Interviewer: The target is an NYN domain-containing protein, with this sequence: MKTNRRVLILADSDNTFLSAQSFNRKVDWLQIRDYLADSNEGRELIEMVIYVGLPPARERFIEQRKTKEKFIYWAKSNGFLVVPKEGKAKGEDFETNIDIVMAMDAIELALEVRPDIVVLVTGDSDFAYLAEKLRRRGIRVECFG

The starting minibinder is: EFDALAREAAERARASGMHQMMAKYSDGTPILLHARRLDTDPNTFRVLGISPREQRTVDVRLN

Modelled complex:
Amino acid sequence: MKTNRRVLILADSDNTFLSAQSFNRKVDWLQIRDYLADSNEGRELIEMVIYVGLPPARERFIEQRKTKEKFIYWAKSNGFLVVPKEGKAKGEDFETNIDIVMAMDAIELALEVRPDIVVLVTGDSDFAYLAEKLRRRGIRVECFG
Amino acid sequence: EFDALAREAAERARASGMHQMMAKYSDGTPILLHARRLDTDPNTFRVLGISPREQRTVDVRLN
């Protein structure tokens, strides 16, 4: 009889807890990992993958890029799998399309890793179709963000 | 105040097993709450709260 749930967590760091970011509070990603996959609850964490939009390597984005690179280094040092996505300049800003990368990874990892639970950590509600596809494969989907 | 808000989030998570809400402390400080039903005890909900003051987790048992 299976008593443990194998959990895969995919997190869009740029589009998670947008309300909390407006508070200027640093999110405690370690506590979030423990909240979502507590071994005392019988949840076995497979991986927590954090997707990070990286501003283009251009002079106008230098400070934003340095901040993101510091976060990436910290996350890797703390046992997170990190997927940086280089952005493309768009006017005064940039675009990264993290949602597309995360959705493709969710499907690939579901097939390869066969988790019991996939947790999607994002403030974007457009993942309903992804959740449907995962549920058709017998995977429980939880949304957080 | 946190424990009361956590209980409210857990009550709202009762039907589906999960609920996320924005709330405010009495002084107007905003807090984001997420509640989920534990896999091991269907009457217990774990609640994560994030605010300018703190990031904190509690377990709430409902009758």

Designer: All structures and binding effects here are computed predictions, not experimental measurements.

Interviewer: In the first trial, does the binder replacement M18N weaken or strengthen association with the target?

Designer: It is predicted to do neither, so the starting design remains the incumbent. M18, on the binder's first strand, only grazes target C143, and asparagine finds no lasting contact. There seems to be little to lose here.

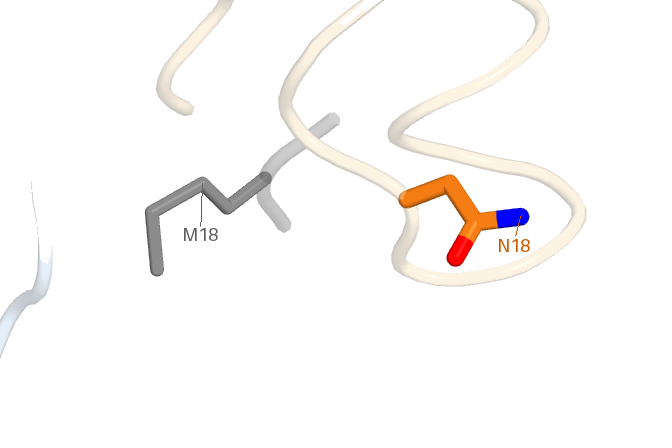
M18N, with the old binder laid onto the new pose; close-ups show old side chains in gray, new ones in orange and target residues in blue, though none is near enough here. Each close-up shows one of several predicted models, with close polar atoms joined by dashes; the discussion ignores those that don't recur across predictions.

Interviewer: If the incumbent acquires L48A, which direction would binding move?

Designer: Most likely far downward, so leucine stays. From the third strand, it rests against target Y35 and F144. The alanine variant cannot be placed reliably on the target, so its contacts are unknown, but a methyl group is probably too small to fill the space by those rings.

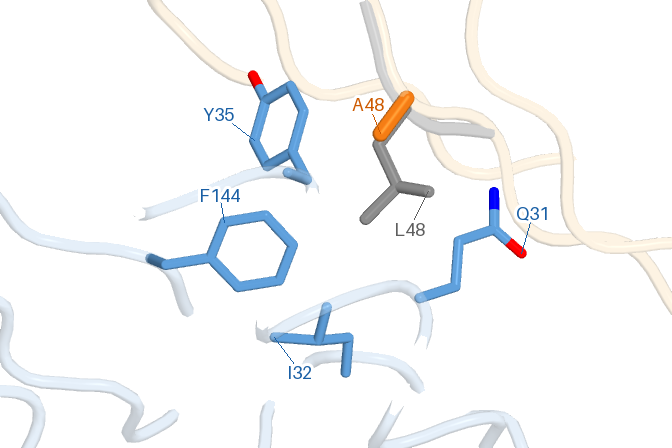
L48A, with target Q31, I32, Y35 and F144.

Interviewer: Might the D39N variant be expected to bind more poorly?

Designer: No, it is predicted to bind better and becomes the incumbent. In a binder loop, D39 forms salt bridges with target R43 and R140, but also lies near the target's acidic E41 and E142. Neutral asparagine gives up the bridges, keeps the main-chain hydrogen bond to E41 and adds a bond to that residue's backbone. Binder T40 also gains hydrogen bonds to E41, though binder R36 loses its salt bridge there. Less repulsion and the new bonds plausibly outweigh the losses.

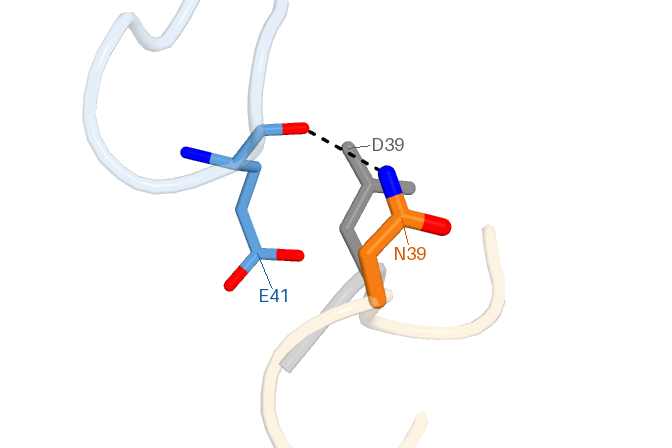
D39N beside target E41, with the old binder laid onto the new pose.

Interviewer: Is binding impaired by M22R and P30D together?

Designer: Not at all; predicted binding is enhanced, and both are carried forward. In the incumbent, neither old residue holds a steady contact. Now R22, on the binder's first strand, and D30, on its second, both lie against target F17. The arginine hydrogen-bonds to the backbone of target G145, and the aspartate to target Q21. Since they arrive together, neither can be given the credit alone.

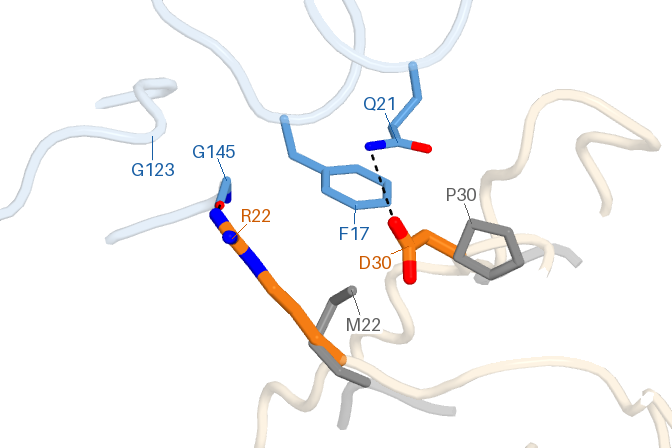
M22R and P30D, with target F17, Q21, G123 and G145.

Interviewer: Would ordering R22L give me a better binder than I have now?

Designer: No, an equivalent one by prediction, so arginine stays. Leucine still touches target F17 but cannot make the hydrogen bond to target G145, which suggests that bond is dispensable.

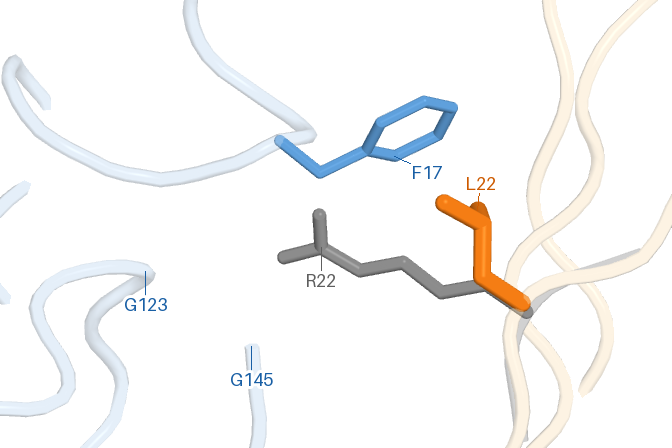
R22L, with target F17, G123 and G145.

Interviewer: Does Q55Y weaken or strengthen the association?

Designer: It greatly weakens the modelled association and is dropped. Q55, on the binder's fourth strand, hydrogen-bonds to target Q31 and the backbone of target D28. Tyrosine keeps the D28 bond and reaches target V27 and I32, but loses the Q31 bond, while binder L48 loses touch with Q31 and I32. The bulky ring may gain its contacts at its neighbor's expense.

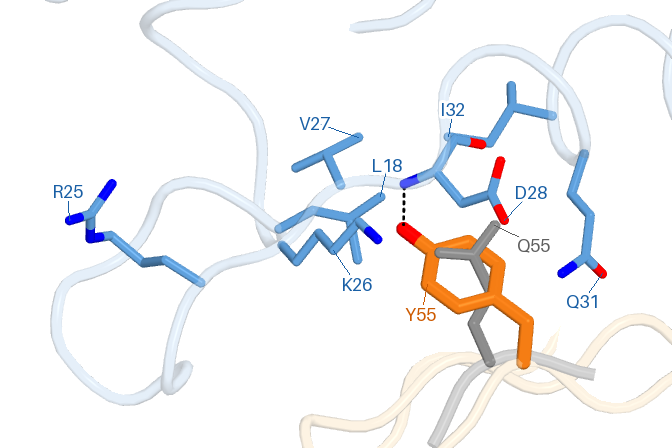
Q55Y, with target residues including V27, D28, Q31 and I32.

Interviewer: Suppose the incumbent takes on P52N. Which way would binding go?

Designer: Upward, the prediction says, and the replacement is kept. Proline in this binder loop lies against target Q21, whereas asparagine lies against target F23. Releasing proline's constraint on the backbone may let the loop settle better, though the change of partner alone does not explain the gain.

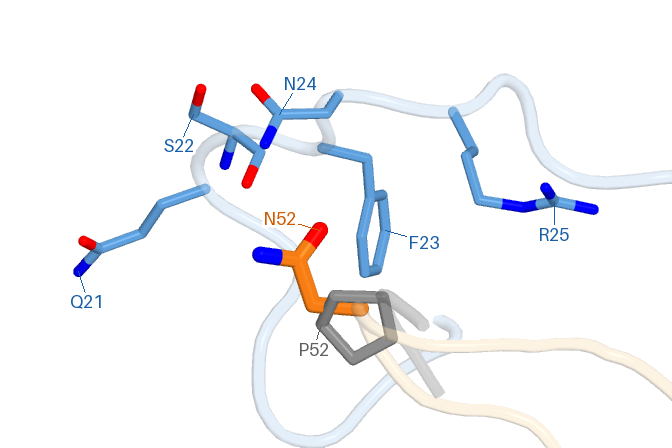
P52N, with target Q21, S22, F23, N24 and R25.

Interviewer: Might R46D be expected to bind more poorly?

Designer: Yes, far poorer binding is expected, so the incumbent stands. R46, on the binder's third strand, forms a salt bridge with target D38. Aspartate preserves the contacts with target Y35 but sets a negative charge beside D38. Attraction probably turns to repulsion, and a new bridge from binder R36 to D38 does not make up for it.

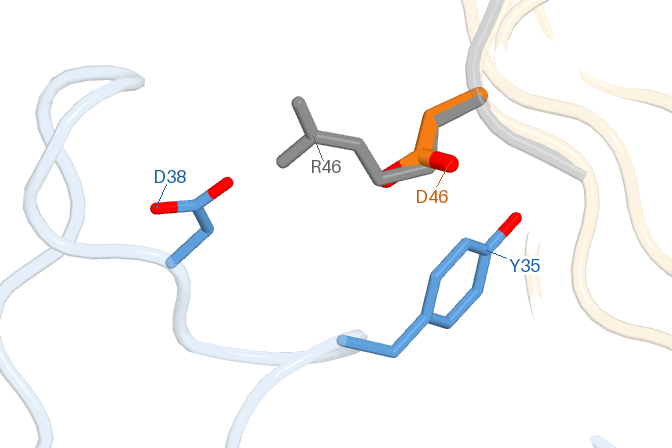
R46D, with target Y35 and D38.

Interviewer: Is binding impaired by L38F?

Designer: Yes, severely in the prediction, so leucine remains. Either side chain in this binder loop leans on target E41. With phenylalanine, however, binder T40 loses its packing and main-chain hydrogen bond with E41, and binder L48 parts from target I32. The larger ring may disturb how the loop sits.

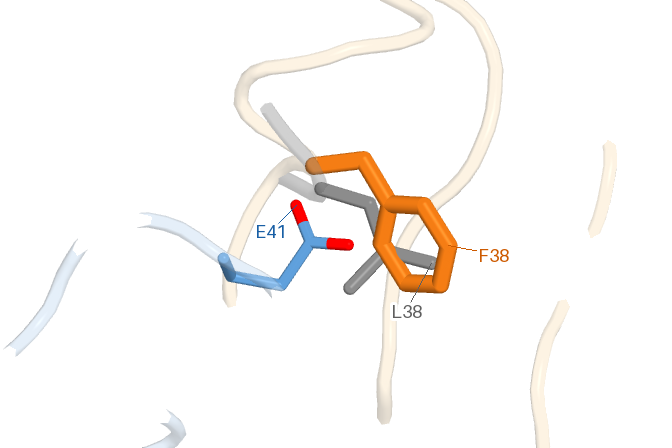
L38F, with target E41.

Interviewer: Would I get a better binder by ordering E54S?

Designer: No, a worse one is predicted, and it is set aside. E54, on the binder's fourth strand, only brushes target R25, and serine has no stable partner. Binder L48 again loses target I32. A longer-range attraction to R25 might matter, but such faint contact does not settle the cause.

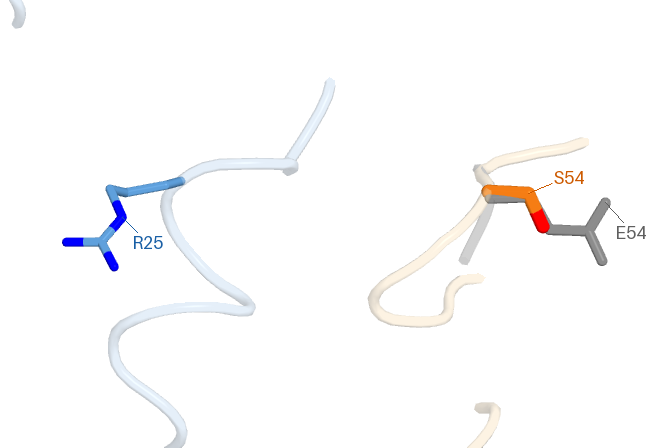
E54S, with target R25.

Interviewer: Does T40L strengthen the association or weaken it?

Designer: It weakens the computed association sharply, so threonine stays. Leucine retains this loop position's packing and main-chain hydrogen bond with target E41, but has no hydroxyl for the side-chain bond. That is a likely cost, although the contact between binder L48 and target I32 also disappears.

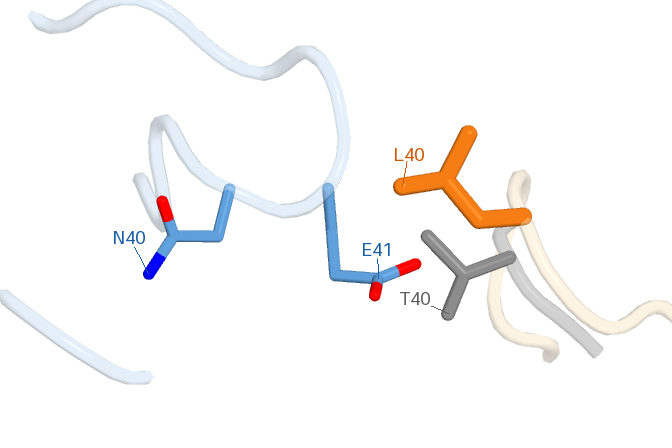
T40L, with target N40 and E41.

Interviewer: If the incumbent acquires R36M, where would binding move?

Designer: Upward, as modelled, making this the new incumbent. R36, on the binder's second strand, lies against target Y35 and R43, which brings positive charges close together. Methionine keeps that packing and the main-chain hydrogen bond to Y35 without the charge. Arginine's side-chain bond to the Y35 backbone goes, while binder H34 gains a bond to the backbone of target C143. Relief of repulsion is a reasonable explanation.

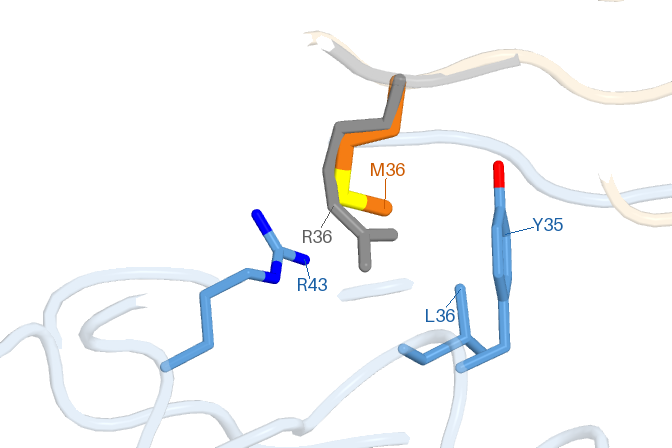
R36M, with target Y35, L36 and R43.

Interviewer: Should I expect L48F to bind more poorly?

Designer: No, predicted binding is similar, and leucine is retained. Phenylalanine keeps target I32, Y35 and F144 and trades target Q31 for F17. Meanwhile, binder I50 loses I32 and F144, so the ring appears to redistribute the packing without improving it.

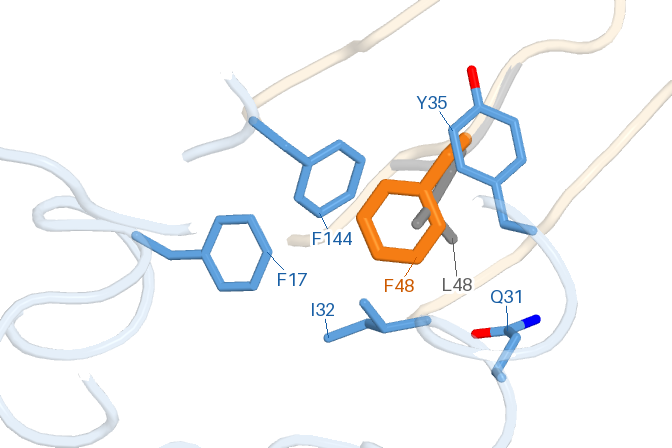
L48F, with target F17, Q31, I32, Y35 and F144.

Interviewer: Does R22Q impair binding?

Designer: No, modelled binding is preserved, and the incumbent is unchanged. Glutamine scarcely reaches target F17 and lacks arginine's bond to target G145. As with leucine, the result suggests that this position has no particular need for arginine.

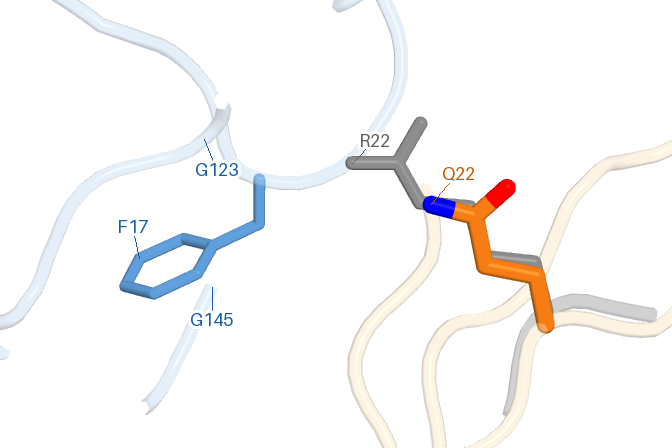
R22Q, with target F17, G123 and G145.

Interviewer: Would ordering R22E with L48A give me a better binder?

Designer: No, a much worse one by prediction, so neither is kept. Glutamate loses arginine's contacts with target F17 and G145. Alanine touches only target Y35, where leucine also reaches Q31, I32 and F144. L48A was very damaging alone in the starting design, so it is the likelier culprit, but this trial cannot separate out the effect of R22E.

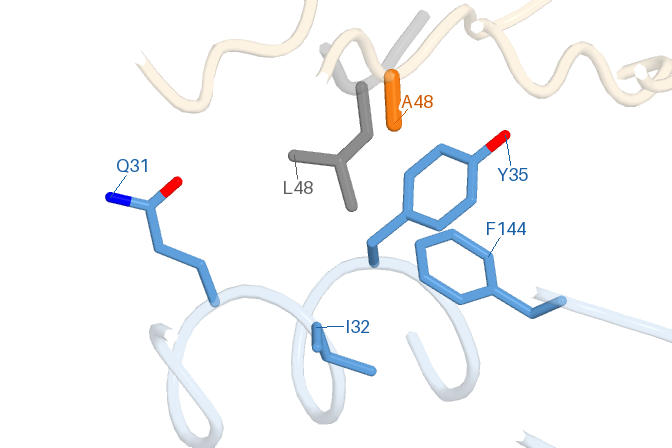
L48A, with target Q31, I32, Y35 and F144.

Interviewer: With R36M now in the incumbent, which direction would R22L move binding?

Designer: Probably nowhere; the prediction stays flat, and arginine remains. Once again leucine holds on to target F17 and gives up the bond to target G145 at no apparent cost.

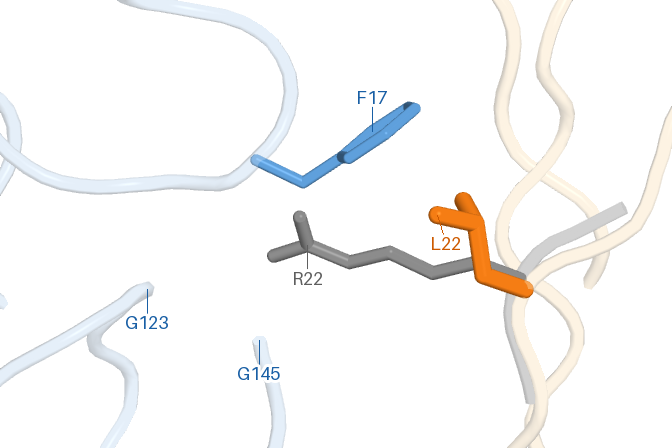
R22L, with target F17, G123 and G145.

Interviewer: Which design comes out best overall?

Designer: The one carrying M22R, P30D, R36M, D39N and P52N. It is predicted to bind far better than the start, with a confidently modelled interface. Its sequence is: EFDALAREAAERARASGMHQMRAKYSDGTDILLHAMRLNTDPNTFRVLGISNREQRTVDVRLN

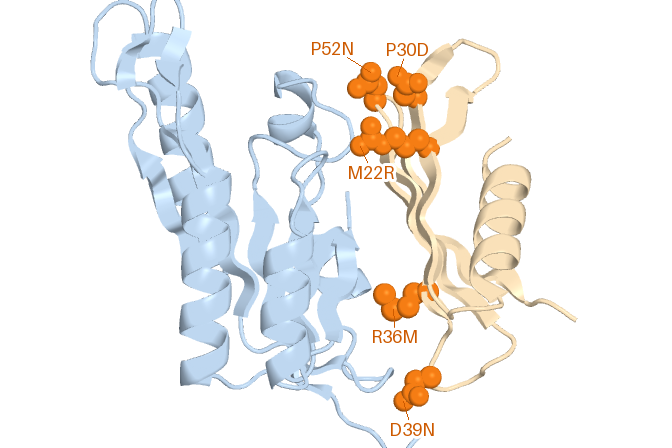
The final complex, with the target in pale blue, the binder in pale orange and side chains that differ from the start as orange spheres.

Interviewer: What does this target want from a binder?

Designer: The predictions favor hydrophobic strand residues covering target F17, I32, Y35 and F144, supplied here by binder L32, L48 and I50, with H34 adding hydrogen bonds. Position 48 appears to need bulk: leucine and phenylalanine both serve, while alanine fares far worse.

Around that patch, they favor matching the local charge. That means a positive binder R46 facing target D38, an uncharged M36 beside target R43, and a neutral N39 by target E41. They also favor the hydrogen bonds from binder T40 to target E41 and from binder Q55 to target Q31, along with asparagine over proline at binder position 52 and glutamate over serine at 54. Binder position 18 tolerates asparagine, and 22 does about equally well with arginine, leucine or glutamine.

They disfavor an acid at binder position 46, leucine in place of the threonine at 40, and the aromatic replacements tried at 38 and 55, where extra bulk seems to cost neighboring residues their contacts.